The starting design was a 119-residue nanobody that lay side-on against a loop-rich face of HisA1, a histidine-biosynthesis isomerase from Ruegeria sp., engaging it with framework residues as well as all three CDRs. Every structure and outcome described here came from a computational prediction, and none was measured.

The target sequence: MMIYPTMELLDGRCVTLDKGNLDAPMIWHVDPVETAKGFAEAGAEWMHLTDFNALQGDSSNQDLVEELIRTAGLPIQLGGGIRSREQAEFWIEKGVGRVVIGTMAAYDPAAVAELAKYYPDQVVLAVDVWQGQVMTEGWRKSGAWTPEAFVKAFGNAPFAGILVTDIDSDMSDLDAQLGLISGLAEQAHSPVIASGVVRSKDDISRLKYLPNISGALVGRALFNKTITLEEAMETAQPNPEPVAEFL

The starting nanobody: EVQLVESGGGLVQPGGSLTLSCAASGFTVSSNYLAWYRQAPGKKRELVAGITQGGSVAYRDSVRGRFTISRDNAKNSVYLQMNSLRAEDTAVYYCVTYTLEMQQKFDYWGQGTLVTVSS

Co-folded model of the target and the binder:
Amino acid sequence: MMIYPTMELLDGRCVTLDKGNLDAPMIWHVDPVETAKGFAEAGAEWMHLTDFNALQGDSSNQDLVEELIRTAGLPIQLGGGIRSREQAEFWIEKGVGRVVIGTMAAYDPAAVAELAKYYPDQVVLAVDVWQGQVMTEGWRKSGAWTPEAFVKAFGNAPFAGILVTDIDSDMSDLDAQLGLISGLAEQAHSPVIASGVVRSKDDISRLKYLPNISGALVGRALFNKTITLEEAMETAQPNPEPVAEFL
Amino acid sequence: EVQLVESGGGLVQPGGSLTLSCAASGFTVSSNYLAWYRQAPGKKRELVAGITQGGSVAYRDSVRGRFTISRDNAKNSVYLQMNSLRAEDTAVYYCVTYTLEMQQKFDYWGQGTLVTVSS
């Protein structure tokens, strides 16, 4: 299972949002570029990057995101504010490894399915879930979709991944969060990536035994130092086969 | 003991220029994120420009190409060069930083400097 060290930007800073609240971000006092280089130095194969200004239609982070793409030393999966083919192509031309698309996919599934065909292995479908509904417009509106219907609407479109985020912050119900992700993974025709469920390395251990889960985002737990990136990646490795078995 | 003192605000005609300065004490500007925020009457505070610990920059769209954030490590200061000023740029401008401590908050704001763009 692949670990995606995850960086979230607001106003040029690394942040974590509590329940998506943009008015009271948790700010990490680290340099974004040096932090991303640290992900590459630790041996991560990908990073995930979310631009919260872009989700609000604000391109204040654009120069910083371009610098991260150019200098981080690993491929970047970029989400936030990508609402058209032209915007997706802009970031692909800048050298982003993948674009993550949510709102556009909810409003125009056919266009996003076509984009995934035209750019193989470069388009990730974002499925942001609150209380059984797909959320759009930076997690502010419930869409017309259940998560299952939304994923089904794309058929066999060749997404690089399906990124499932449970944005309900009730941490007492991890089993329900894993049930949602596992259920979507059973019907998906693309690899599923789990978001918002890793609090410790125990959560990584649970995820890697779920069928068709290809990866997990790890953000807050890295920045608050609950887990190191090296520990996360080591925990995510497949278990070795038994040395001997007698029947 | 962290202090931020802004200066350089004033009245300017549309199309004019101003340089805002932020003198920092109690910390080193080269080791911290610093930003300029502004607040117009009846509006929320908004980012104008930010500079990261490593020197990377972020600009609000409405000021990109007109404003430049920079820092001078020898003077422990941060600057905002404002060119091609518009009436919409009228606001109180604040210099902002964060502590190096484990609790992440907006801990340190300057007193603000007023910029008025009027004919």

Residues are numbered sequentially along each chain, not by an antibody scheme. The binder's Tyr33, Tyr37, Leu47 and Tyr98 gathered around target Asp11 and Arg13. In CDR2, Thr52 and the Gly54 backbone hydrogen-bonded to target Asp31, Ser56 to target Glu67, and the Tyr59 backbone to target Ser60. Framework Arg64 added a salt bridge to target Asp63. This design was the first incumbent, the running best on which each round's mutations were made.

Round one combined Ser56Val in CDR2 with Gln103Asp in CDR3, and predicted affinity fell sharply. The nanobody could no longer be placed reliably on the target. Gln103 had made no lasting contact, whereas the Ser56 hydroxyl had bonded to target Glu67, which valine cannot do. That made position 56 the likelier culprit, though the mutations were not tested separately. Both were dropped.

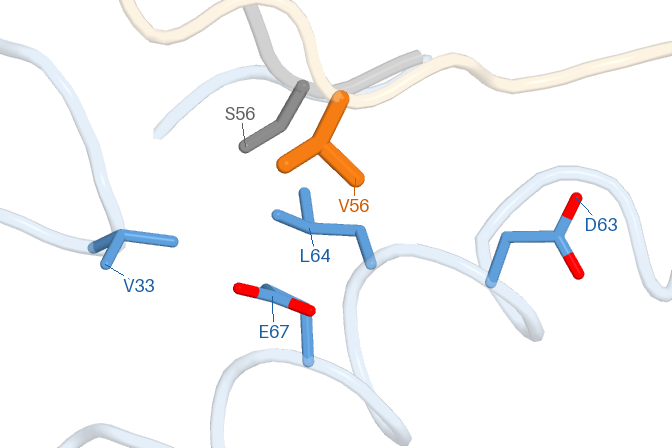
Ser56Val beside target Val33, Asp63, Leu64 and Glu67, with the old side chain in gray, the new one in orange and target residues in blue. The close-ups each come from a single predicted structure, whose polar contacts are dashed; the text counts only contacts that most of the models share.

In round two, Tyr59Gln in CDR2 and Gln104Leu in CDR3 lowered predicted affinity. Gln59 kept the main-chain bond to target Ser60 and added a hydrogen bond to target Asp63, while Leu104 found target Met26. Elsewhere, however, binder Gln53, Asp61 and Tyr98 let go of target Asp31, Ser59 and Ile27, respectively. Those losses may have outweighed the gains, and the starting design remained the incumbent.

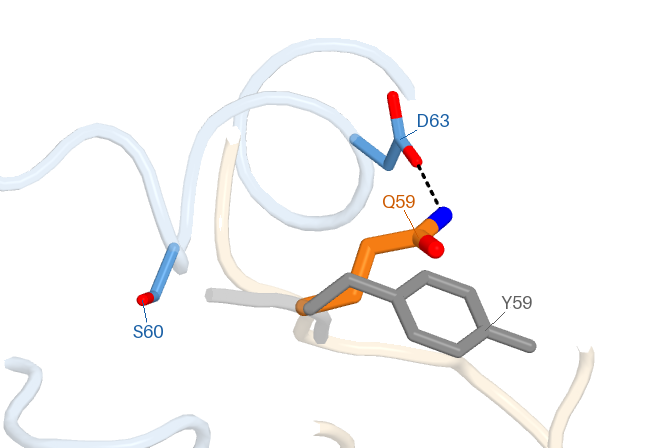
Tyr59Gln with target Ser60 and Asp63.

Round three introduced Leu100Gln and Gln103Glu, both in CDR3. Predicted affinity rose steeply, and this variant became the incumbent. The contacts did not explain it: residue 100 only grazed target His29 before and after, and residue 103 had no consistent partner in either form. Replacing a poorly buried leucine with a polar amide may have helped, but neither mutation could be credited alone.

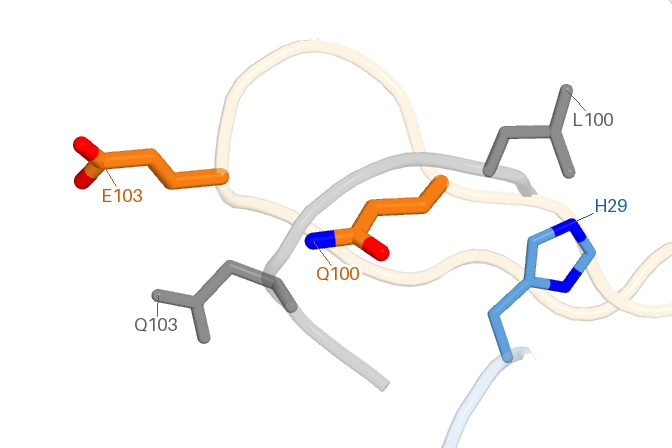
Leu100Gln and Gln103Glu with target His29.

Tyr33Gln in CDR1 and Gln104Met in CDR3 came in round four, with a large fall in predicted affinity. No dependable binding mode remained, and the pair was discarded. Tyr33 had hydrogen-bonded to the backbone of target Asp11 while resting against Gly12 and Arg13 beside it. Glutamine can form hydrogen bonds too, but it lacks the reach and broad flat face of the ring, which probably mattered here.

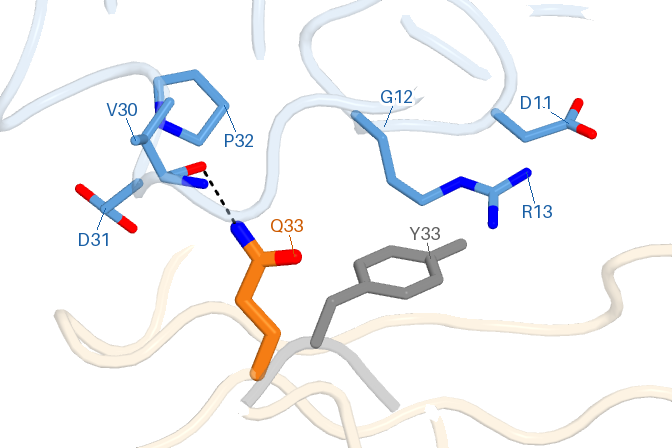
Tyr33Gln among target Asp11, Gly12, Arg13, Val30, Asp31 and Pro32.

Round five tested Gln104Met alone, and predicted affinity was essentially unchanged. Like the glutamine, the methionine made no sustained contact, although nearby CDR3 residues took over from binder Asn32 at target His29. The mutation was not kept, but its neutrality pointed to the loss of Tyr33 as the main cause of the previous fall.

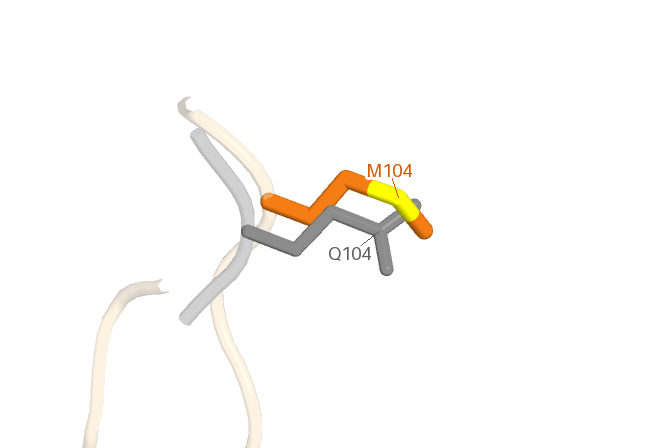
Gln104Met, with no target residue near enough to be drawn.

With Gln100Ile and Lys105Trp, both in CDR3, round six saw predicted affinity fall a long way. Ile100 leaned on target His29, and Trp105 kept the lysine's contact with target Ile27 while bonding to the backbone of target Pro25. Yet binder Tyr98 lost its hydrogen bond to target Arg13 and engaged target Trp28, and binder Asn32 left His29. The more hydrophobic pair may have rearranged the loop at the expense of useful polar bonds. The incumbent stood.

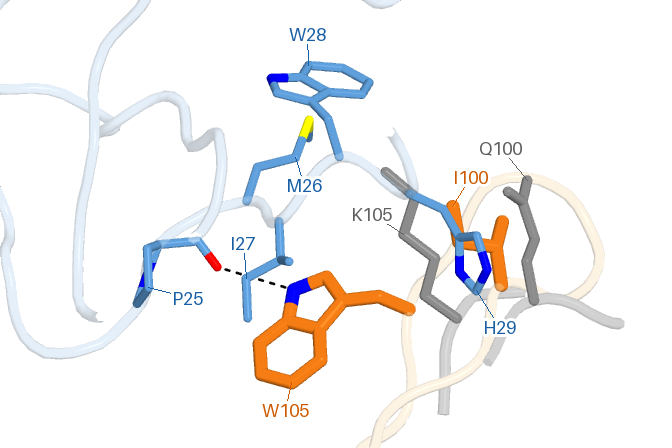
Gln100Ile and Lys105Trp along the target stretch from Pro25 to His29.

Round seven paired Val57Thr in CDR2 with Gln104Lys in CDR3; predicted affinity rose, and both were carried forward. Thr57, like the valine, only skimmed target Asp63 and Leu64, and Lys104 just reached target Met26. Binder Gln100 settled against target His29 as Asn32 gave up its hydrogen bond there. A hydroxyl may suit the neighbourhood of an aspartate better than a methyl does, but these small shifts neither explained the rise nor assigned it to one mutation.

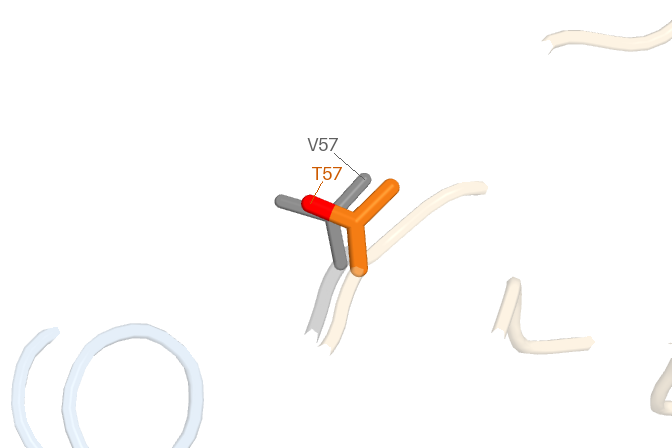
Val57Thr, shown without target residues because none lay close enough.

Gln53Arg in CDR2, the mutation of round eight, made predicted affinity fall. The glutamine had lain against target Asp31. Arginine formed no salt bridge with that carboxylate, instead abandoning the contact and bonding to the backbone of target His29. Binder Tyr98 picked up contacts with target Trp28 and His29, but the fit of the shorter side chain was apparently worth more, and Gln53 stayed.

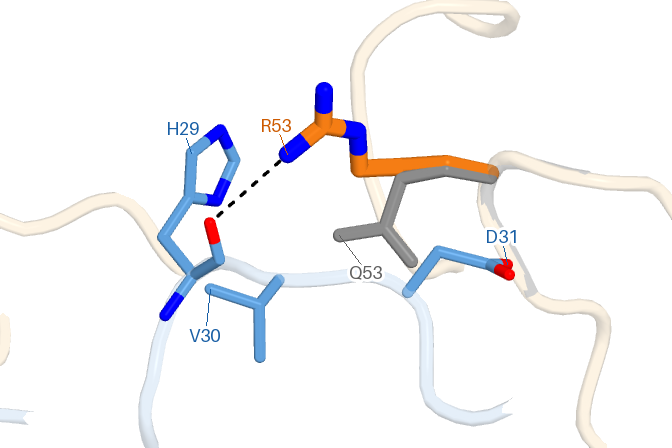
Gln53Arg with target His29, Val30 and Asp31.

Round nine tried Ala58Thr in CDR2, and predicted affinity held about level. The alanine had sat just within reach of target Gly12, Ser60 and Asn61, whereas threonine extended to target Leu64. Neither that contact nor new hydrogen bonds from CDR3 to target His29 and Pro25 brought a clear benefit, so the incumbent was retained.

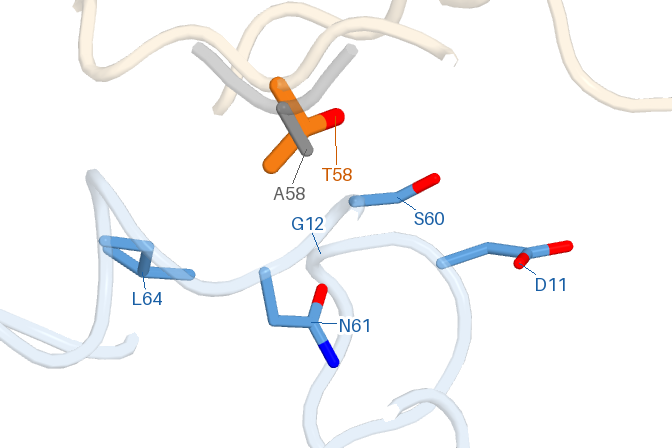
Ala58Thr among target Asp11, Gly12, Ser60, Asn61 and Leu64.

Round ten tried Ala58Val at the same position, and predicted affinity rose. Valine fitted against both Gly12 and Leu64 of the target, spanning a loop and a helix, with no contact changes elsewhere. Since threonine is nearly the same shape and had given no gain, the niche seemed to favor added nonpolar surface over bulk alone. Val58 joined the incumbent.

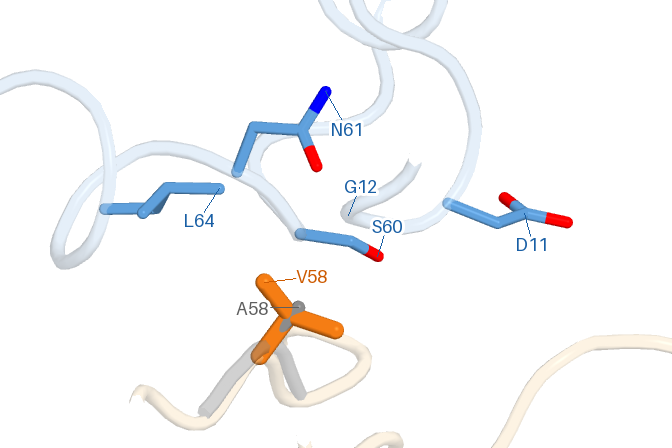
Ala58Val among target Asp11, Gly12, Ser60, Asn61 and Leu64.

In round eleven, Lys105Gly in CDR3 left predicted affinity much as it was. The lysine had by then been resting on target Met26, and glycine only brushed target Pro25. Binder Tyr33 drew closer to target Asp11 and Gly12, while Tyr98 lost its bond to target Arg13. The lysine thus looked dispensable, and losing that Tyr98 bond seemed insufficient by itself to explain round six. The glycine was not adopted.

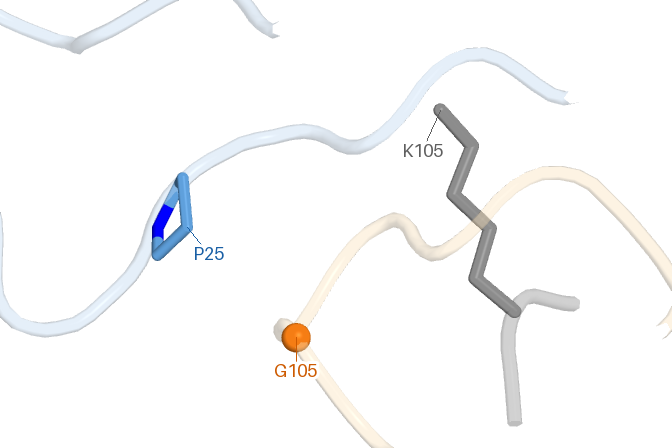
Lys105Gly near target Pro25, with the old binder superimposed on the new pose.

Lys105Thr followed in round twelve and raised predicted affinity. Threonine lay against target Ile27 and hydrogen-bonded to its backbone. Binder Ser31 and Gln53 also gained hydrogen bonds, to target His29 and Val30 respectively. A short, branched side chain with a hydroxyl plausibly anchored this target loop in a way that neither flexible lysine nor glycine could. This variant took over as incumbent.

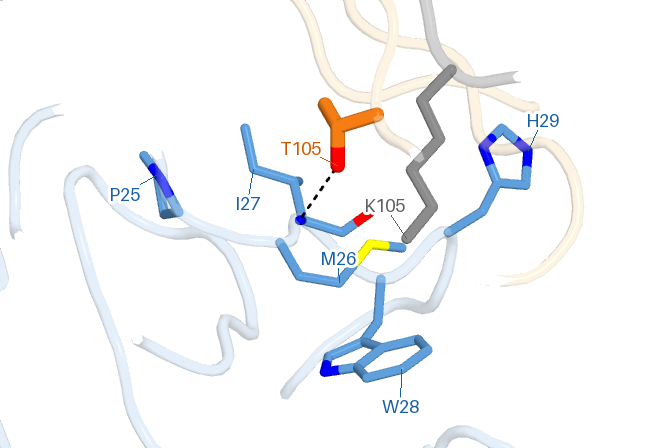
Lys105Thr along the target stretch from Pro25 to His29.

Round thirteen brought Gly54Lys in CDR2, with no appreciable change in predicted affinity. The backbone bond to target Asp31 survived, and the lysine formed a salt bridge with target Glu34. However, binder Glu103 lost the salt bridge it had by then made with target Arg220, and Tyr33 came away from target Gly12. Gains and losses may have cancelled, and Gly54 remained.

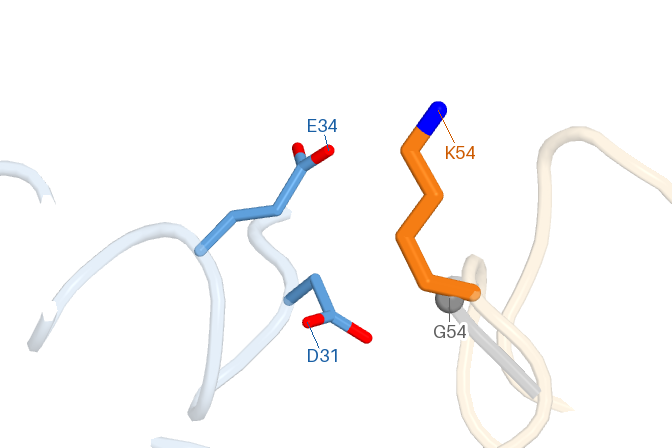
Gly54Lys with target Asp31 and Glu34.

In round fourteen, Ser56Tyr in CDR2 sent predicted affinity far below the incumbent's, and it was rejected. The serine's bond to target Glu67 gave way to a complex too uncertain to interpret. Tyrosine has a hydroxyl, but carries it much farther out on a bulky ring. Together with the valine of round one, this suggested that the position needed a side chain both small and polar.

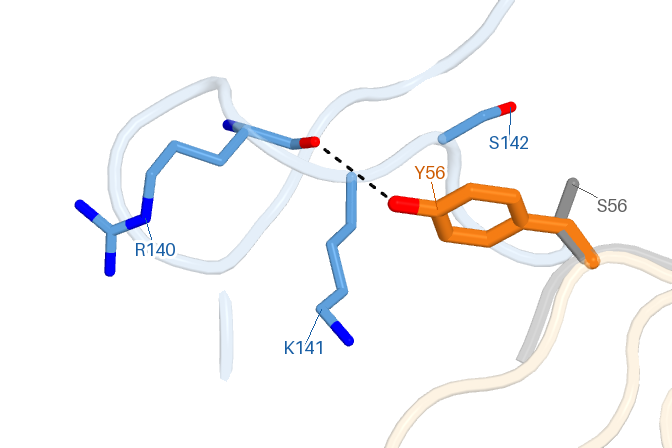
Ser56Tyr with target Arg140, Lys141 and Ser142, the old binder superimposed on the new pose.

The best design overall was the incumbent from round twelve, carrying Val57Thr, Ala58Val, Leu100Gln, Gln103Glu, Gln104Lys and Lys105Thr. Its predicted affinity had risen far above that of the start, and its interface was modelled with confidence. Binder Gln100 now lay against target Met26, Trp28 and His29 and bonded to the His29 backbone. Binder Glu103 touched target Trp28, paired with Arg220 and hydrogen-bonded to Asn224. These close contacts had not been evident when the two mutations first entered.

The final nanobody: EVQLVESGGGLVQPGGSLTLSCAASGFTVSSNYLAWYRQAPGKKRELVAGITQGGSTVYRDSVRGRFTISRDNAKNSVYLQMNSLRAEDTAVYYCVTYTQEMEKTFDYWGQGTLVTVSS

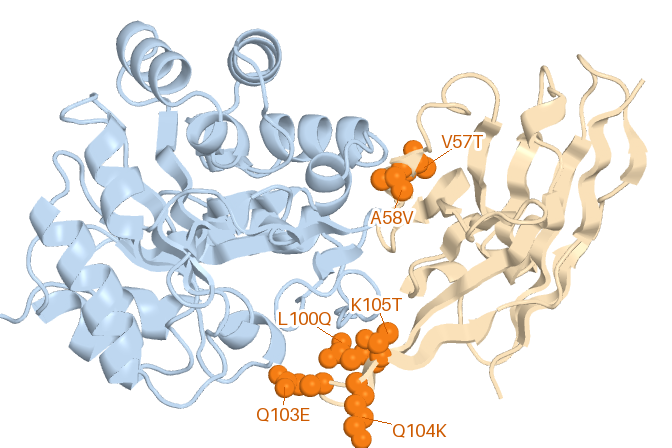
The whole final complex, with the target in pale blue, the binder in pale orange and the side chains that differ from the start as orange spheres.

Against this target, the predictions favored an aromatic ring at binder position 33, lying over target Asp11, Gly12 and Arg13. Binder Tyr37, Leu47 and Tyr98 supported that patch, while Thr52 and Arg64 held target Asp31 and Asp63, though none of these was varied. In CDR2, the preference was for glutamine at 53 against target Asp31, a small hydroxyl side chain at 56 facing target Glu67, and a compact hydrophobe at 58 between target Gly12 and Leu64. In CDR3, it was for modestly sized polar residues: threonine at 105 on target Ile27, and Gln100 with Glu103 reaching from target Trp28 to Arg220. That pair, like Thr57 with Lys104, was supported only jointly. The predictions argued against removing the ring at 33, enlarging 56, putting arginine at 53, or placing bulky hydrophobes at 100 and 105 together. An added contact often brought no predicted benefit when established ones were lost along with it.